Q: A tryptophan sits in a loop at the site this nanobody faces, on a DUF982 domain-containing protein from Shinella.

The target sequence is MPTTHWNRKLGILLPGALRPRFIEDIGNAMYVLAELWPVTYGKAYQRALAFCARALEGRGSAVRARLAFIAAAREARVQIVS

The starting nanobody is QVQLQESGGGLVQAGGSLRLSCAASGTISDNYAMGWYRQAPGKERELVASIRSDGSTNYADSVKGRFTISRDNAKNTVYLQMNSLKPEDTAVYYCAVLIYYPRLGVLVPLYWGQGTQVTVSS

Here is the predicted structure of the unmutated complex.
């Protein structure tokens, strides 16, 4: 079974949030993209959705999903914290 | 945590029938579907059928008219009735719980069973 977990958690600060959210599970990343993201458009956003979905379906790479998530955060100006 | 247990796989001759069952245990959110995926050797895993909590169903084109998904809410169990089986249906069948994200209108498989082998001989 391909992994759906990242080796290092990723912190993000969503618009309007008081504290960072830390993500290390691709299911949680998908929830954040699907329900909490500030936009529902953008090339990096669509790629992050696709890579996370492929990983969750057992057909993808957790590393690629993480990189795509980071690109989506940069595109949407969601701050990455570490 | 959700655990899924598939049963009902096996060896059957072409034209035959099998019924797969998948029992879910643990706590699942209210907005979910259950479904079946399959993976043949050397191929990618594919969605076969899914059923939402409201009873709406979805089927892959390759199984429409031959397979029927149903659920028993009292037992938290989903079934796949497979009729008119073909050798092409040979695969490991996986039960999944799919979480619905209404903002985007997508179902995402988050929980998986261990799989059950279905082999259809000619």
């Amino acid at each position: 079974m391909p992994t759906t977990h990242w080796n290092r958690k990723l912190g993000i600060l969503l618009p309007g949030a008081l504290r960072p959210r830390f993500i290390e599970d691709i299911g949680n990343a998908m929830y954040v993209l699907a329900e909490l993201w500030p936009v529902t458009y953008g090339k990096a956003y669509q790629r992050a959705l696709a890579f996370c979905a492929r990983a969750l379906e057992g057909r993808g790479s957790a590393v690629r999903a993480r990189l795509a998530f980071i690109a989506a955060a940069r595109e949407a100006r969601v701050q990455i914290v570490s | 945590q959700v655990q899924l247990q598939e049963s009902g796989g096996g060896l059957v001759q072409a034209g035959g029938s099998l019924r797969l069952s998948c029992a879910a245990s643990g706590t699942i959110s209210d907005n979910y579907a259950m479904g079946w995926y399959r993976q043949a050797p050397g191929k990618e895993r594919e969605l076969v059928a899914s059923i939402r909590s409201d009873g709406s169903t979805n089927y892959a084109d390759s199984v429409k008219g031959r397979f029927t998904i149903s659920r028993d809410n009292a037992k938290n169990t989903v079934y796949l009735q497979m009729n008119s089986l073909k050798p092409e249906d040979t695969a490991v069948y996986y039960c999944a719980v799919l979480i619905y994200y209404p903002r985007l209108g997508v179902l995402v498989p988050l929980y998986w069973g261990q799989g059950t082998q279905v082999t259809v001989s000619s």

How do they meet?

A: Mostly through the binder's CDR3, which lies against the target's helices and reaches that tryptophan, Trp37. All structures and binding outcomes here are computed rather than measured. Numbering runs sequentially along each chain, without an antibody scheme.

Q: What comes of editing CDR3's Pro102 to Gly and Val108 to Ile?

A: Predicted affinity falls sharply. Pro102 rests on the target's Glu35, and Val108 on its Met30 and Leu56, but the variant has no reliable pose. Trading rigid proline for flexible glycine may loosen the loop. The starting design remains the running best.

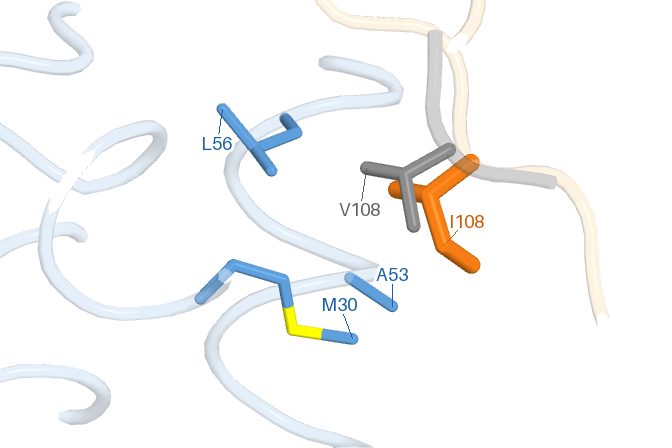
Val108 to Ile beside target Met30, Ala53 and Leu56, with the old side chain gray, the new one orange and target residues blue. Each close-up shows one of several predicted models, with close polar atoms joined by dashes; the discussion ignores those that don't recur across predictions.

Q: And Leu104 to Val, also in CDR3, with Val108 to Ile?

A: This variant is predicted to bind more tightly and becomes the running best. Position 104 keeps target Ala34 and Leu49 while exchanging Thr40 for Tyr45, and Ile108 adds Ala53. The pair may fit this largely nonpolar surface better, although binder Arg103 loses contacts with Glu35 and Leu110 leaves Leu56. Since isoleucine is tolerated here, Gly102 is the likelier cause of the earlier loss.

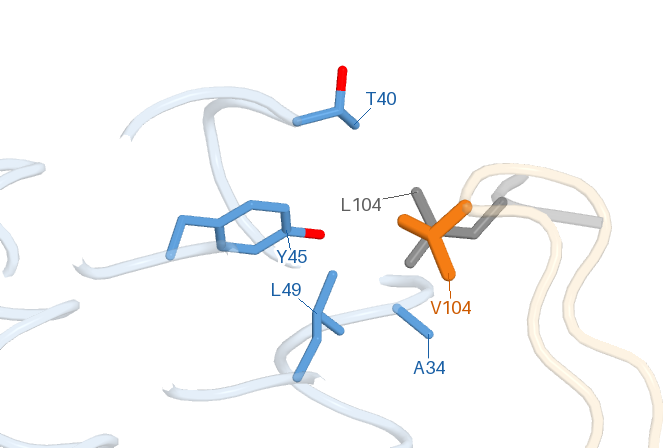
Leu104 to Val with target Ala34, Thr40, Tyr45 and Leu49.

Q: What about Tyr101 to Leu and Pro102 to Phe?

A: The pair is predicted to be very harmful, and no dependable pose emerges. CDR3's Tyr101 covers target Tyr31, Ala34 and Glu35, while Pro102 now only grazes Glu35. Losing the ring's broad face, the proline's stiffness or both could be responsible.

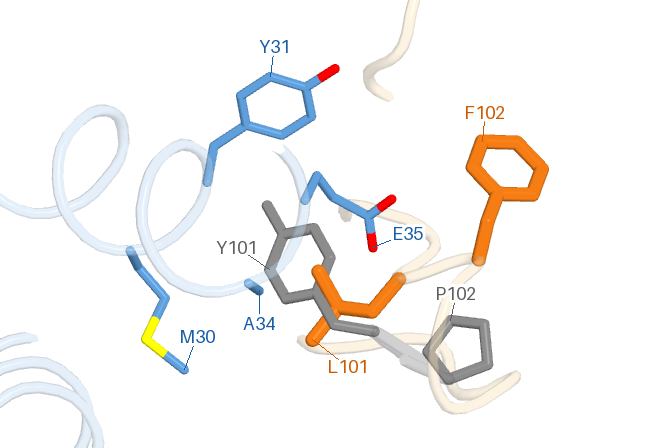
Tyr101 to Leu and Pro102 to Phe with target Met30, Tyr31, Ala34 and Glu35.

Q: How do Ala33 to Gly in CDR1 and Leu110 to Lys in CDR3 fare?

A: They are expected to enhance affinity, and both enter the running best. Neither position touches the target consistently, before or after, so the contacts do not explain the gain.

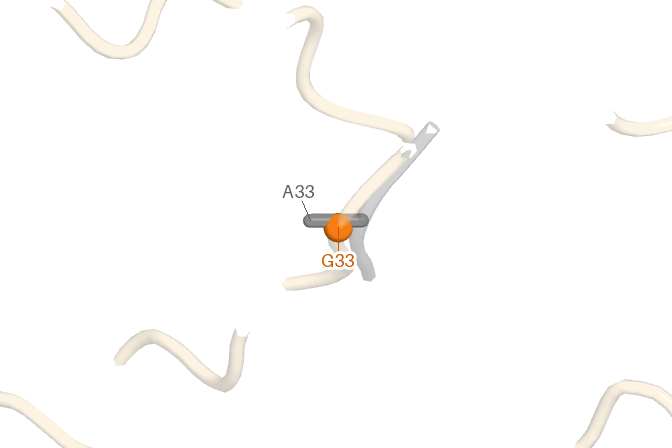
Ala33 to Gly, with no target residue near enough to draw.

Q: Suppose Gly33 goes back to Ala, along with Tyr101 to Phe?

A: Predicted affinity falls, so neither is kept. Position 33 still makes no lasting contact. Phe101, lacking the hydroxyl, holds target Tyr31, Ala34 and Glu35 but loses Met30, which tyrosine reaches in the running best. Either edit could account for the drop.

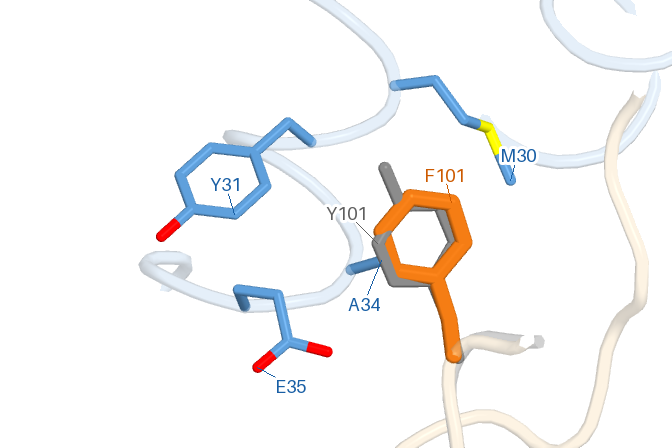
Tyr101 to Phe with target Met30, Tyr31, Ala34 and Glu35.

Q: What do Arg103 to Ile and Pro109 to His do in CDR3?

A: They are expected to reduce affinity greatly. Arg103 hydrogen-bonds to the target backbone at Glu35 and Trp37 and leans on Thr40. Isoleucine's side chain cannot make such bonds and only brushes Thr40. His109 replaces proline's packing against target Leu56 and Glu57 with hydrogen bonds to Glu57. The pose also shifts, separating binder framework residues Tyr37, Glu44 and Arg45 from target Glu57, Arg59 and Met1, respectively.

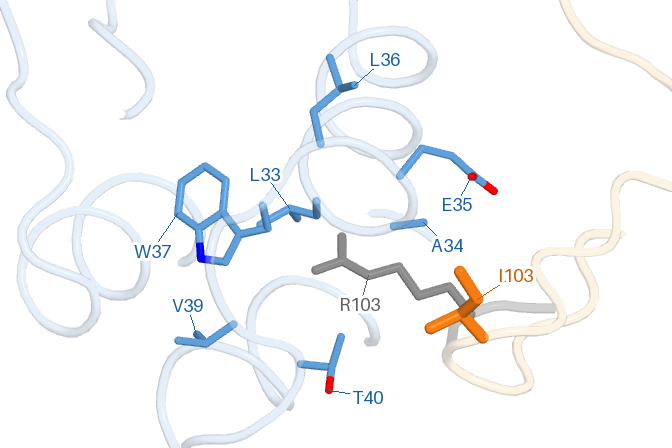
Arg103 to Ile with the target stretch from Leu33 to Trp37, plus Val39 and Thr40.

Q: And Arg103 to His with Pro109 to Lys?

A: This variant is predicted to bind far more weakly, with no trustworthy pose. Histidine can donate hydrogen bonds but may be too short to reach the target backbone as arginine does. Lysine also removes the proline ring that sits against target Leu56 and Glu57.

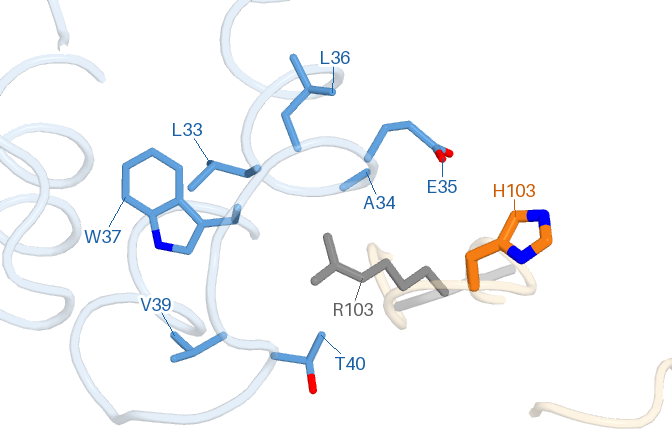
Arg103 to His with the target stretch from Leu33 to Trp37, plus Val39 and Thr40.

Q: What happens with Arg103 to Tyr and Ile108 to Lys?

A: Predicted affinity drops steeply, and the binder's placement becomes uncertain. Tyrosine lacks arginine's array of hydrogen-bond donors. Lysine would bring a charge to the nonpolar target patch of Met30, Ala53 and Leu56, where isoleucine packs.

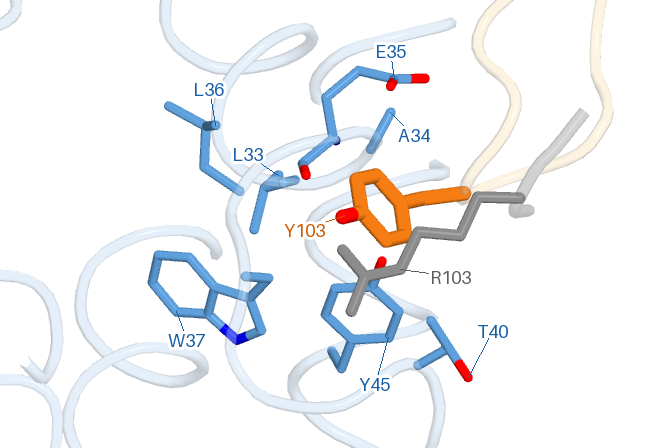
Arg103 to Tyr, overlaid on the earlier pose, with target residues including Glu35, Trp37, Thr40 and Tyr45.

Q: How about Tyr101 to Arg with Arg103 to His?

A: Together they are predicted to be severely harmful. Arginine at 101 might seem a partner for target Glu35, yet no convincing pose forms. The variant gives up both tyrosine's ring against the helix and the side chain that bonds to the target backbone.

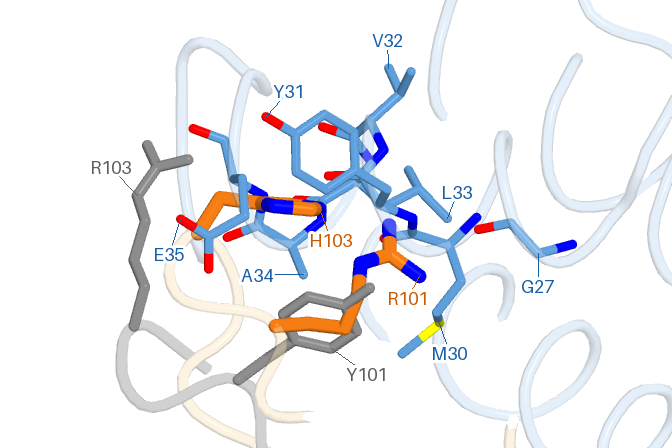
Tyr101 to Arg and Arg103 to His, overlaid on the earlier pose, with target residues including Met30, Tyr31, Ala34 and Glu35.

Q: What follows from Asp30 to Ser in CDR1 and Ile108 back to Val?

A: Predicted affinity rises, making this the running best. The binder's position 30 has no stable target contact either way, and Val108 touches the same Met30, Ala53 and Leu56 as isoleucine. The contacts leave the gain unexplained, but show that valine is large enough to span this patch.

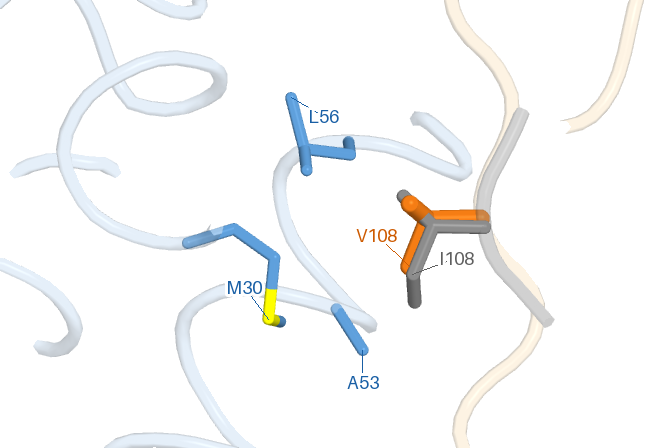
Ile108 to Val with target Met30, Ala53 and Leu56.

Q: And Tyr101 to Phe with Arg103 to Leu?

A: A large fall in affinity is predicted. Phe101 keeps all of tyrosine's partners here. Arg103, however, now bonds to the target backbone at Ala34, Glu35 and Trp37, whereas leucine merely skims Ala34 and Glu35. That suggests the lost hydrogen bonds are the main cost.

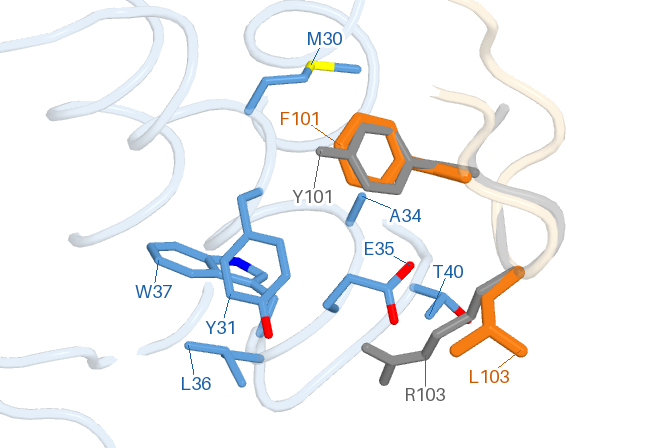
Tyr101 to Phe and Arg103 to Leu with target residues including Met30, Ala34, Glu35, Trp37 and Thr40.

Q: What about Tyr101 to Asp and Leu107 to His, both in CDR3?

A: They are expected to reduce affinity markedly, and the pose is unresolved. Leu107 has only a glancing contact with target Glu57, so suspicion falls more on Asp101, which replaces a broad ring with a small negative group near the target's likewise negative Glu35.

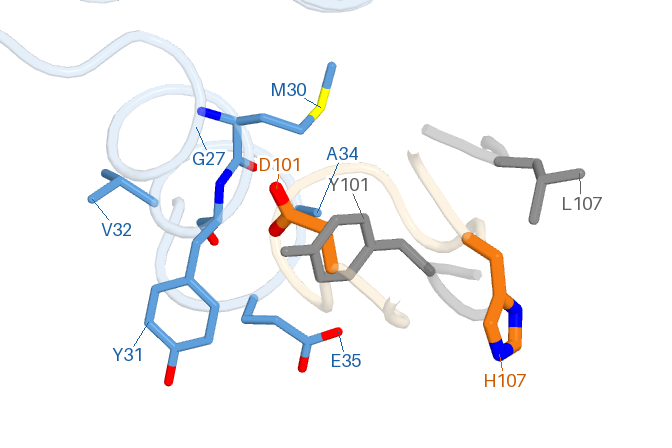
Tyr101 to Asp and Leu107 to His, overlaid on the earlier pose, with target residues including Met30, Tyr31, Ala34 and Glu35.

Q: How does Tyr101 to Phe fare with Pro109 to Arg?

A: The variant is predicted to bind much more weakly. Arg109 gains a salt bridge and a hydrogen bond with target Glu57, but leaves Leu56 and approaches the positive Arg59. Phe101 retains only target Met30 and Ala34. Binder Arg103 gains packing on Glu35, while binder Tyr37, Glu44 and Val108 lose Glu57, Arg59 and Met30, respectively. The salt bridge apparently cannot repay these losses.

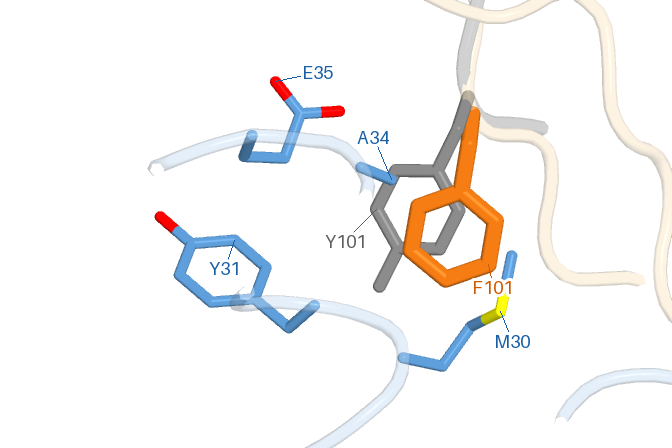
Tyr101 to Phe with target Met30, Tyr31, Ala34 and Glu35.

Q: And Tyr101 to Phe with Val104 to Phe?

A: Predicted affinity falls heavily, with no credible pose. Other variants carrying Phe101 still dock, so the likelier problem is a bulky ring at 104, where valine nestles among target Ala34, Tyr45 and Leu49.

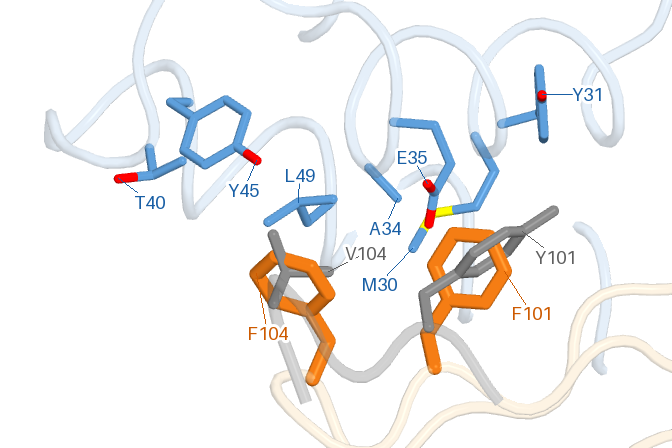
Tyr101 to Phe and Val104 to Phe with target residues including Tyr31, Ala34, Tyr45 and Leu49.

Q: What is the effect of Arg103 to Val and Val108 to Trp?

A: It is predicted to be strongly harmful, and the binder finds no clear position. Valine forfeits arginine's bonds to the target backbone, and tryptophan may be too large to sit against target Met30, Ala53 and Leu56.

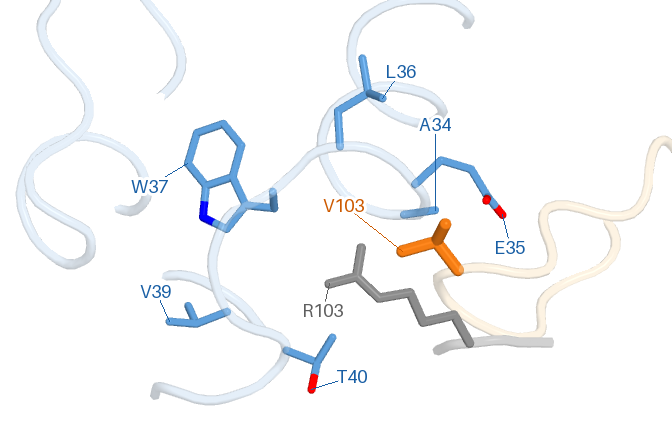
Arg103 to Val, overlaid on the earlier pose, with target Ala34 through Trp37, Val39 and Thr40.

Q: What about Val104 to Leu with Val106 to Pro?

A: These are expected to reduce affinity substantially, leaving no reliable pose. Leu104 docks in the starting design, so proline is the stronger suspect. It replaces a valine resting on target Met30 and may distort CDR3's backbone.

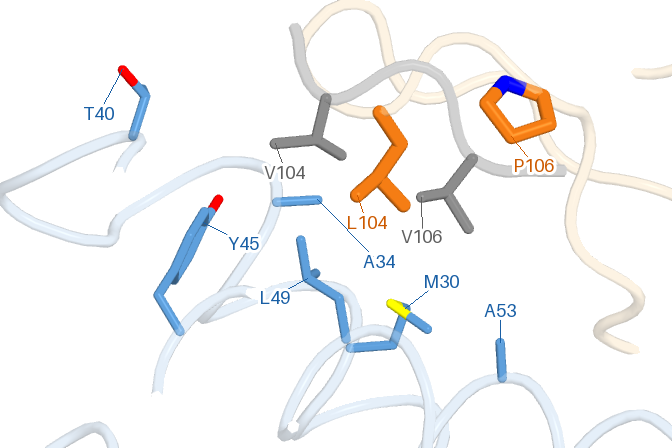
Val104 to Leu and Val106 to Pro with target Met30, Ala34, Thr40, Tyr45, Leu49 and Ala53.

Q: Which design comes out best overall?

A: The one carrying Asp30 to Ser, Ala33 to Gly, Leu104 to Val and Leu110 to Lys, with Val108 restored. It is predicted to bind far more tightly than the start, with a confidently modelled interface.

Its sequence is QVQLQESGGGLVQAGGSLRLSCAASGTISSNYGMGWYRQAPGKERELVASIRSDGSTNYADSVKGRFTISRDNAKNTVYLQMNSLKPEDTAVYYCAVLIYYPRVGVLVPKYWGQGTQVTVSS

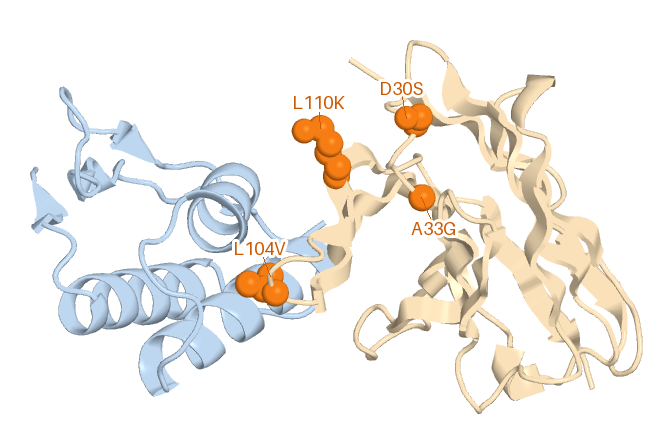
The whole final complex, with the target pale blue, the binder pale orange and side chains that differ from the start as orange spheres.

Q: What does this target want from a binder?

A: Because the edits come in pairs, individual roles are inferences. The predictions favor tyrosine at binder position 101, lying across target Met30, Tyr31, Ala34 and Glu35, and arginine at 103, bonding to the target backbone at Ala34, Glu35 and Trp37. They favor compact nonpolar side chains at 104, 106 and 108, with valines covering target Met30, Ala34, Tyr45, Leu49, Ala53 and Leu56.

They also favor keeping Pro102 and Pro109, along with the framework contacts that binder Tyr37, Glu44, Arg45 and Trp112 make with target Met1, Glu57 and Arg59. They argue against replacing Tyr101 or Arg103, bulky rings at 104 or 108, charge at 108, proline at 106, and trading Pro109's packing for polar bonds to target Glu57.